# Swapping residues in an antibody against excisionase

The target is excisionase from Aeromonas.

Target sequence: MPDAIPLSTYLSTIEITDRDTINKRIQRGIWQLGVHIVNVDGVKERWVNIAEVTKWAMKNSSHAA

Starting antibody Fv, with heavy (HC) and light (LC) chains each numbered sequentially: VH: QVQLVQSGAEVKKPGASVKVSCKASGYTSTYRNIHWVRQAPGQGLEWMGRIGDYKVAIKYAPRLQDRVTMTRDTSTSTVYMELSSLRSEDTAVYYCARVTKKNYTSFAYWGQGTTVTVSS VL: DVVMTQSPLSLPVTLGQPASISCKSSQSLVDSKGKKRLNWFQQRPGQSPRRLIYEGSNRASGVPDRFSGSGSGTDFTLKISRVEAEDVGVYYCMQKTPDSVTFGQGTRLEIK

Folding the sequences together gives this model.
Amino acid sequence: MPDAIPLSTYLSTIEITDRDTINKRIQRGIWQLGVHIVNVDGVKERWVNIAEVTKWAMKNSSHAA
Amino acid sequence: QVQLVQSGAEVKKPGASVKVSCKASGYTSTYRNIHWVRQAPGQGLEWMGRIGDYKVAIKYAPRLQDRVTMTRDTSTSTVYMELSSLRSEDTAVYYCARVTKKNYTSFAYWGQGTTVTVSS
Amino acid sequence: DVVMTQSPLSLPVTLGQPASISCKSSQSLVDSKGKKRLNWFQQRPGQSPRRLIYEGSNRASGVPDRFSGSGSGTDFTLKISRVEAEDVGVYYCMQKTPDSVTFGQGTRLEIK
């Protein structure tokens, strides 16, 4: 049961064009590799764990994602 | 060509709820976000929120977040906006609107509007 | 939240004369790539809003070239070079981010 979508699909649905927002969340430790963002073997594009990102967004009232 | 067709006018009493529909047609992309904007008589425009394909894409304006709920029916390409605990100041024309994938900062398409009248 | 302030709120104009509407924002509307999240809409009496200008200065499809947008940072202007009778209505500026959409109060354009 996949709870992940491509990063490009995530950015589209939240209406963000700039990956820099996501990169900064990871750099600042707000999002964690292996939790909110995952790599898929054989695929270059990172994927977003929708369940974890939804929990993060609901816990924090100021979600830019 | 994207078209947004909304449900008909509503008359409600204070304390009731109203549910307005917006049916989108003419799109073939995976991008299906719908925004809602309202306008009280003689007043300006107020953004109410947006809904997308995923729960994470739902965002409500802070002033309305306790009373507004947006849902979608994927089988009919229809989005609903429900406003509860209606007051006279909720009397307004309610519009659905869309951005394009090329430009998320601008509403390119608008529905025809749905008049909601809240009177005692 | 981003406050959008329009002036004037009422704009009587003689047919054929220019009109100018100002929109000021409480914070810069220019992103790190120079894109401007500022829009202008026209609402004719009894109609839905119609997009005129997006990204500060780009005319939307079907909008006459007598409409132009300019400005950057926090100060933006909509100009109509020669007002026509069909231009009667209310004009709104708007800024939009993923989390915030706010409109100016509107400017009512009337023929005097």
């Amino acid at each position: 049961m996949p709870d992940a979508i491509p990063l490009s699909t995530y950015l589209s649905t939240i209406e963000i064009t700039d990956r820099d927002t996501i990169n900064k969340r990871i750099q600042r430790g707000i999002w964690q590799l292996g939790v909110h963002i995952v790599n898929v073997d054989g695929v270059k594009e990172r994927w977003v764990n929708i369940a974890e990102v939804t929990k993060w967004a609901m816990k924090n009232s100021s979600h830019a994602a | 060509q994207v078209q947004l067709v909304q449900s008909g006018a509503e008359v409600k009493k204070p304390g009731a709820s109203v549910k307005v529909s917006c049916k989108a047609s003419g799109y073939t992309s995976t991008y299906r976000n719908i925004h809602w904007v309202r306008q009280a008589p003689g007043q300006g425009l107020e953004w109410m929120g947006r809904i997308g394909d995923y729960k994470v894409a739902i965002k409500y304006a802070p002033r309305l977040q306790d009373r507004v709920t947006m849902t979608r029916d994927t089988s009919t390409s229809t989005v609903y906006m429900e406003l509860s605990s209606l007051r006279s100041e909720d009397t307004a024309v309610y519009y659905c609107a869309r951005v394009t994938k090329k430009n998320y900062t601008s509403f390119a398409y608008w529905g025809q509007g749905t008049t909601v009248t809240v009177s005692s | 939240d981003v406050v959008m302030t329009q002036s004037p709120l009422s704009l009587p104009v003689t047919l054929g004369q220019p009109a100018s509407i100002s929109c000021k924002s409480s914070q810069s509307l220019v992103d790190s790539k120079g894109k401007k999240r500022l829009n202008w809409f026209q609402q004719r009496p009894g109609q839905s809003p119609r997009r005129l200008i997006y990204e500060g200065s780009n005319r939307a499809s079907g909008v006459p070239d007598r409409f132009s947008g300019s400005g950057s940072g926090t100060d933006f202007t909509l100009k109509i070079s020669r007002v026509e009778a069909e231009d009667v209505g209310v004009y709104y500026c708007m800024q939009k981010t993923p989390d915030s959409v706010t409109f100016g109060q509107g400017t009512r354009l009337e023929i005097k």

All structures and effects of sequence changes here are computed predictions, not measurements.

## 1. Y to T at HC position 54

HC Y54 rests against target I5 and T13. How does swapping it for T alter the way the binder recognises the target?

Predicted recognition worsens sharply, so the starting design remains the incumbent, the best so far. The mutant cannot be placed reliably on the target. The short T side chain probably fails to cover the surface that the ring reaches.

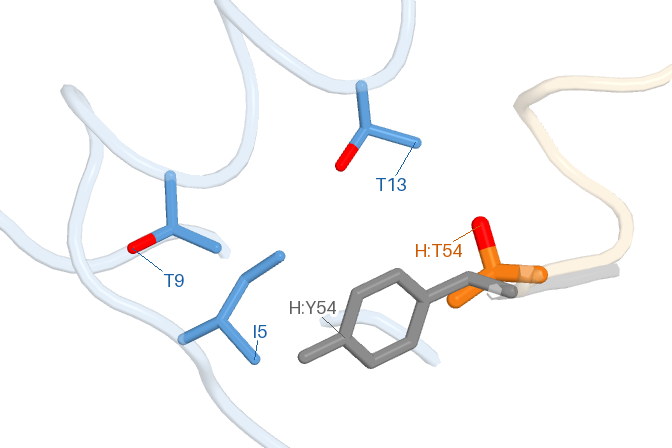
Y to T at HC position 54, with the old side chain gray, the new one orange, and target I5, T9 and T13 blue. Throughout, dashed lines are the polar contacts of just the one model drawn; a bond that most other predictions lack is treated as absent in the text.

## 2. A to Y at HC position 57

HC A57 sits against target T13. If it becomes Y, would you expect a stronger or weaker binder?

Much weaker, by prediction, and the incumbent stays. No dependable binding arrangement emerges, which suggests that a space suited to a methyl group cannot hold an aromatic ring.

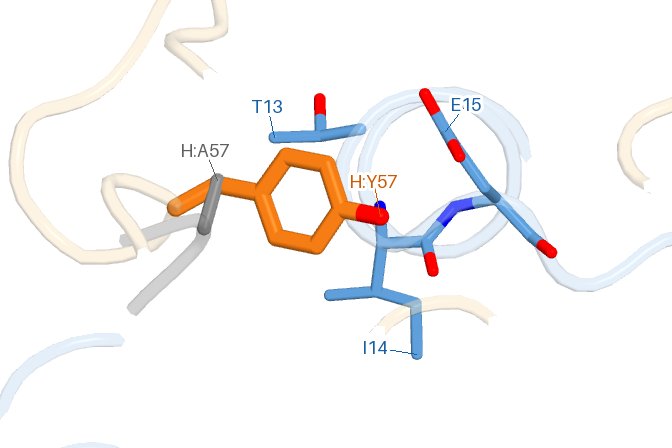
A to Y at HC position 57, beside target T13, I14 and E15.

## 3. Y to E at HC position 54

Up, down or flat: where does binding go when E replaces HC Y54, the ring lying on target I5 and T13?

Predicted binding goes far down, and Y is retained. The mutant's position on the target is uncertain. E removes the ring and brings a charge, probably a poor trade beside nonpolar I5.

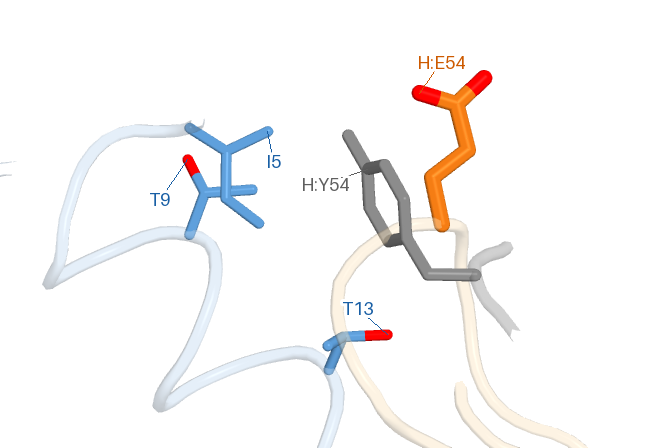
Y to E at HC position 54, overlaid on the earlier design's pose, with target I5, T9 and T13.

## 4. D to F at LC position 99

LC D99, in CDR-L3, has no consistent contact with the target. What does a swap to F do to recognition?

Recognition improves in the prediction, and this mutant becomes the incumbent. LC F99 packs against target I14. Elsewhere, HC R50 gains a salt bridge to target E15 and a hydrogen bond to the I14 backbone, HC Y31 bonds to the target's S12 backbone, and HC Y104 leaves target T17. Replacing a charge with a nonpolar ring may both add packing and settle neighbouring loops.

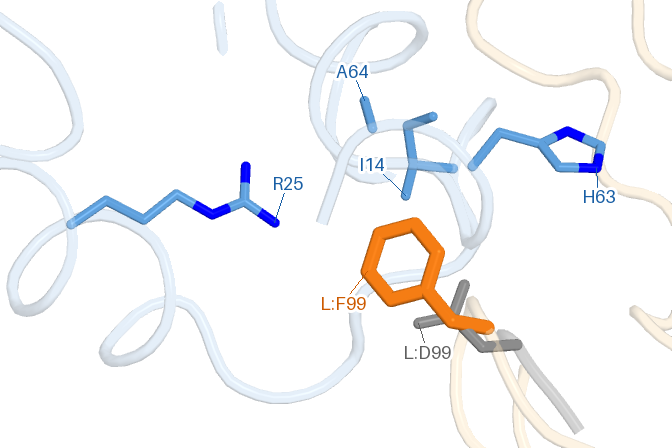
D to F at LC position 99, with target I14, R25, H63 and A64.

## 5. Y to N at HC position 104

In the incumbent, HC Y104 of CDR-H3 spans target S12, E15 and I16. Would N here make a stronger or weaker binder?

A weaker one is predicted, so the swap is dropped. HC N104 touches only E15, and a new contact between HC Y54 and target M1 does not compensate. The ring's breadth seems to matter.

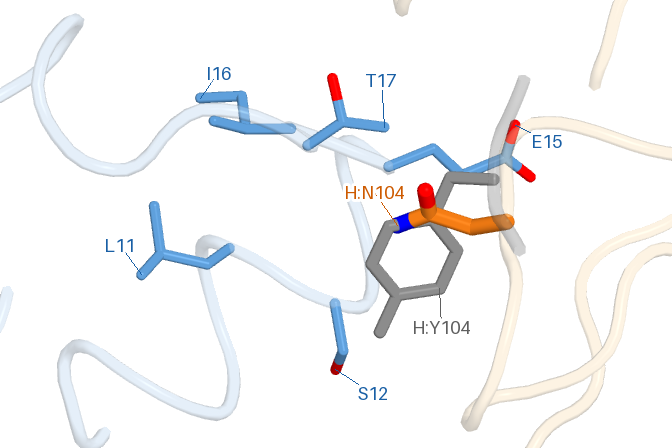
Y to N at HC position 104, near target S12, E15 and I16.

## 6. V to F at HC position 56

HC V56, in CDR-H2, now touches target I14. Does swapping it for F send binding up, down or leave it flat?

Up, as modelled, and the new incumbent carries both HC F56 and LC F99. The HC F56 ring nestles among target I5, Y10, T13, I14, I50, V53 and T54. HC Y54 also reaches target I50, and LC P98 meets target E15. F appears to fill a largely hydrophobic pocket between helices that V is too small to occupy.

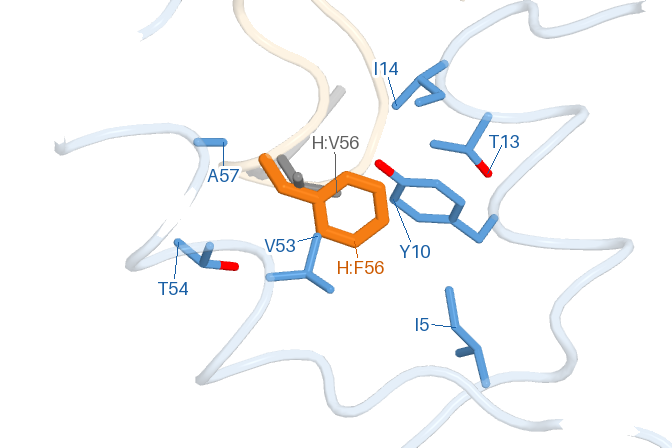
V to F at HC position 56, among target I5, Y10, T13, I14, V53 and T54.

## 7. N to S at HC position 103

HC N103 makes no lasting contact with the target. How does recognition respond to S?

Predicted recognition is essentially unchanged, and the incumbent stands. S finds no partner either, which probably explains the tolerance. Elsewhere, HC Y31 picks up packing with target S12, while LC P98 loses target E15.

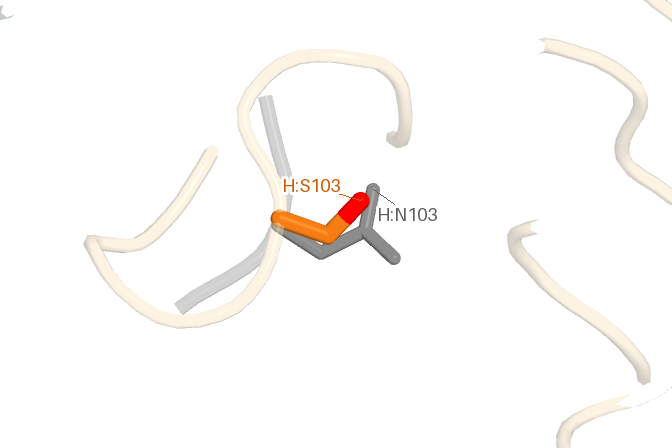
N to S at HC position 103, with no target residue near enough to draw.

## 8. Y to H at HC position 54

HC Y54 now covers target I5, T13 and I50. With H instead, would you call the binder stronger or weaker?

Weaker, according to the prediction, so Y stays. HC H54 only grazes T13 and I50. Taken with the T and E mutants, this smaller, more polar ring suggests that the site needs a broad hydrophobic face.

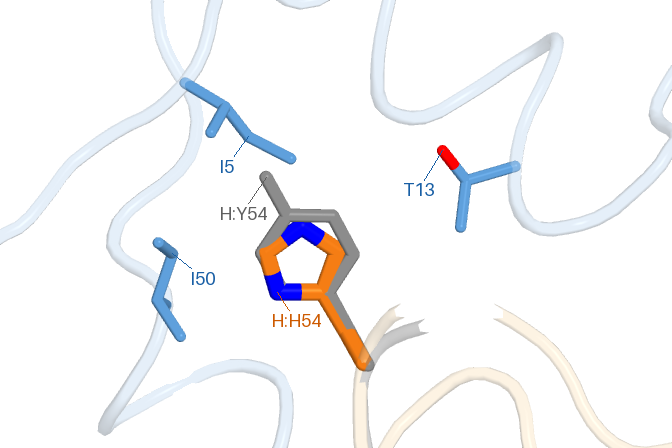
Y to H at HC position 54, with target I5, T13 and I50.

## 9. H to Y at HC position 35

HC H35, in CDR-H1, hydrogen bonds to target E15. Is binding up, down or flat with Y?

Computed binding is about flat, and H is kept. HC Y35 preserves the bond and also packs against E15. However, HC V99 loses target E15 and HC Y104 loses target I16, while LC D31 is no longer close to the like charge of target D18. Gains and losses may cancel.

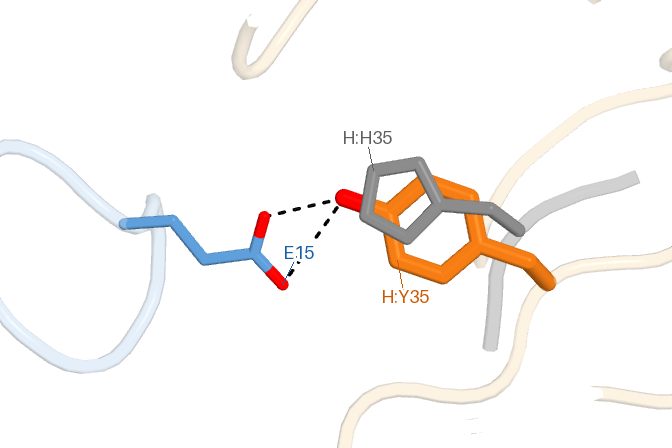
H to Y at HC position 35, beside target E15.

## 10. S to R at LC position 32

LC S32, in CDR-L1, hydrogen bonds to target D18 through both backbone and side chain. How does R alter recognition?

Hardly at all in the prediction, so the incumbent holds. LC R32 forms a salt bridge with D18, the close approach of LC D31 to that acid disappears, and LC F99 loses target I14. The salt bridge may be worth little more than the hydrogen bonds it replaces.

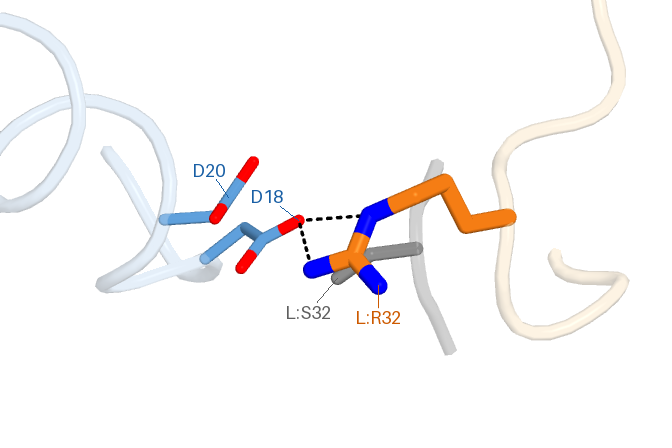
S to R at LC position 32, with target D18 and D20.

## 11. N to Y at HC position 33

HC N33, in CDR-H1, hydrogen bonds to the target's T13 backbone and to E15, against which it also packs. Would Y give a stronger or weaker binder?

A far weaker one is predicted, and the swap is discarded. The mutant has no trustworthy docked arrangement. The ring is plausibly too bulky for this close polar contact.

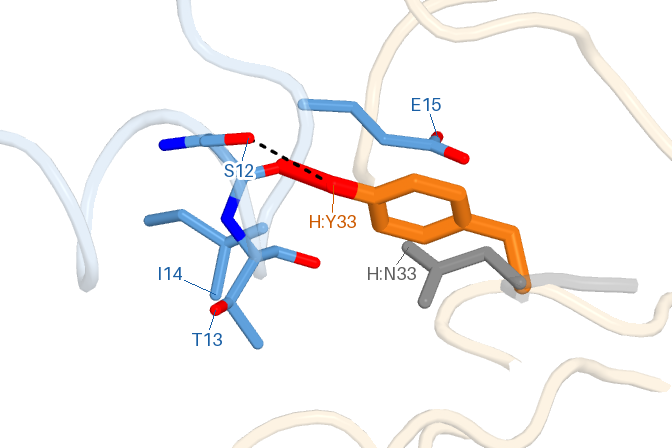
N to Y at HC position 33, near target S12, T13, I14 and E15.

## 12. F to P at HC position 56

HC F56 occupies the pocket lined by target I5, Y10, T13, I14, I50, V53 and T54. Up, down or flat for P?

Modelled binding drops steeply, and F stays. HC P56 reaches only I50, V53 and T54. Among other shifts, hydrogen bonds from HC R50 to the target's I14 backbone and from LC S32 to target D18 vanish, although HC Y104 gains one to target S12. P probably leaves much of the pocket empty and may also distort the loop.

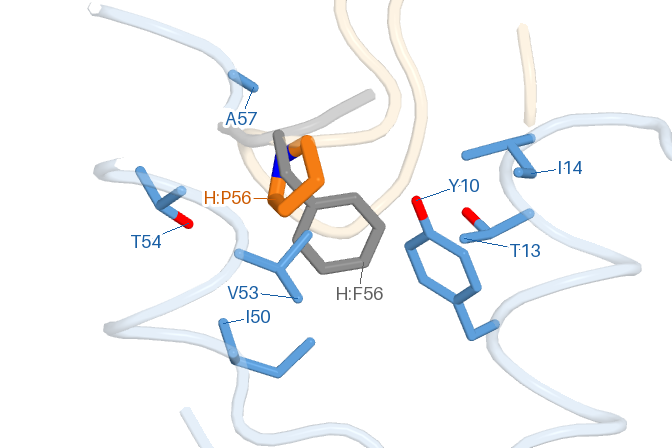
F to P at HC position 56, among target Y10, T13, I14, I50, V53 and T54.

## 13. D to H at LC position 31

LC D31 lies against target D18, placing two negative charges close together. What happens to recognition with H?

Predicted recognition stays about the same, as does the incumbent's claim to first place. LC H31 merely brushes target T17. Any relief from repulsion may be offset by lost packing.

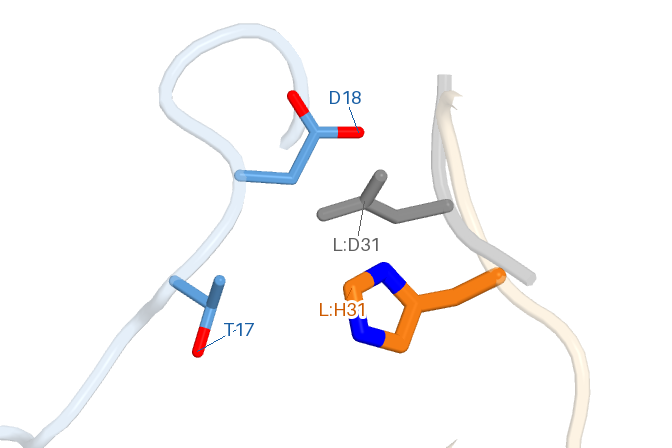
D to H at LC position 31, with target T17 and D18.

## 14. N to D at HC position 33

HC N33 bonds to target E15 and the T13 backbone. If the similarly shaped D takes over, is the binder stronger or weaker?

Far weaker, by prediction, so the incumbent remains. No reliable complex is obtained. D lacks the amide's hydrogen bond donor and probably repels E15.

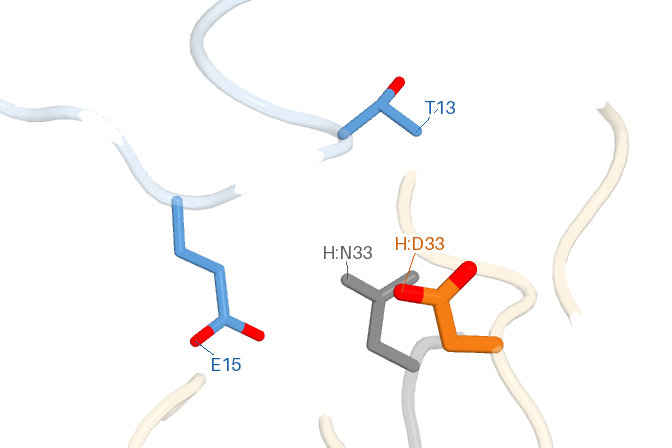
N to D at HC position 33, beside target T13 and E15.

## 15. N to T at HC position 33

Up, down or flat: what follows when T replaces HC N33, with its bonds to target E15 and the T13 backbone?

Predicted binding goes up, making this mutant the incumbent. HC T33 keeps the backbone bond and the packing against E15, but gives up the bond to E15. LC K33 regains a salt bridge with target D18, while HC R50 loses its bond to the target's I14 backbone and LC P98 loses target E15. Unlike Y or D, T is both small and neutral, which may explain why it fits. The contacts do not clearly explain its advantage over N.

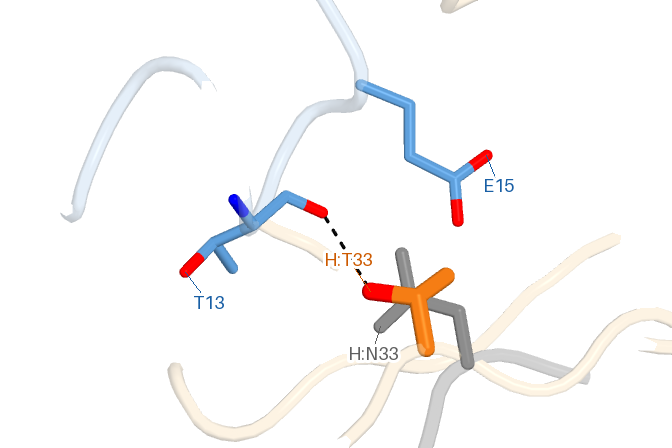
N to T at HC position 33, beside target T13 and E15.

## What does this target want from a binder?

The best design combines D to F at LC position 99, V to F at HC position 56 and N to T at HC position 33. It is predicted to bind far better than the start, with a confidently modelled interface.

Final sequences: VH: QVQLVQSGAEVKKPGASVKVSCKASGYTSTYRTIHWVRQAPGQGLEWMGRIGDYKFAIKYAPRLQDRVTMTRDTSTSTVYMELSSLRSEDTAVYYCARVTKKNYTSFAYWGQGTTVTVSS VL: DVVMTQSPLSLPVTLGQPASISCKSSQSLVDSKGKKRLNWFQQRPGQSPRRLIYEGSNRASGVPDRFSGSGSGTDFTLKISRVEAEDVGVYYCMQKTPFSVTFGQGTRLEIK

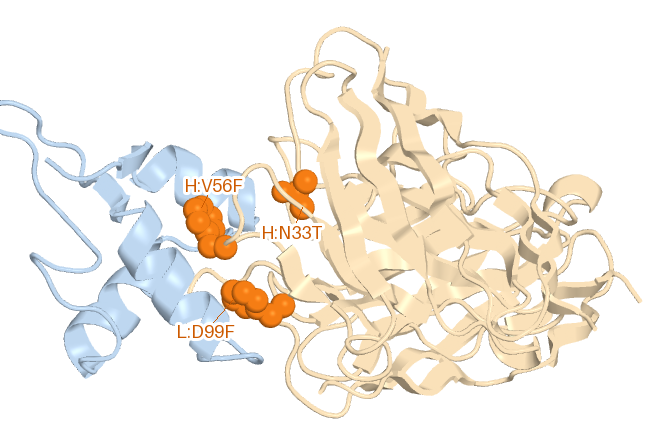
The final complex, with the target pale blue, the binder pale orange, and side chains that differ from the start as orange spheres.

The predictions favor large aromatic side chains at four positions. HC F56 fills the pocket between the target's helices, HC Y54 covers target I5 and I50, and HC Y104 spans target S12, E15 and I16. At LC position 99, F is preferred to D, though its partner is less certain: it first meets target I14 but ends up against H63, A64 and A65.

Around target E15, the favored design supplies a salt bridge from LC K96, a hydrogen bond from HC H35 (Y does about as well), and a small, neutral hydrogen bonding residue at HC position 33, with T the best tried. LC S32 and K33 engage target D18, where the charge swaps at LC positions 31 and 32 bring no predicted gain.

The predictions argue against bulky rings at HC positions 33 and 57, negative charge at HC positions 33 and 54, and smaller replacements for the rings at HC positions 54, 56 and 104.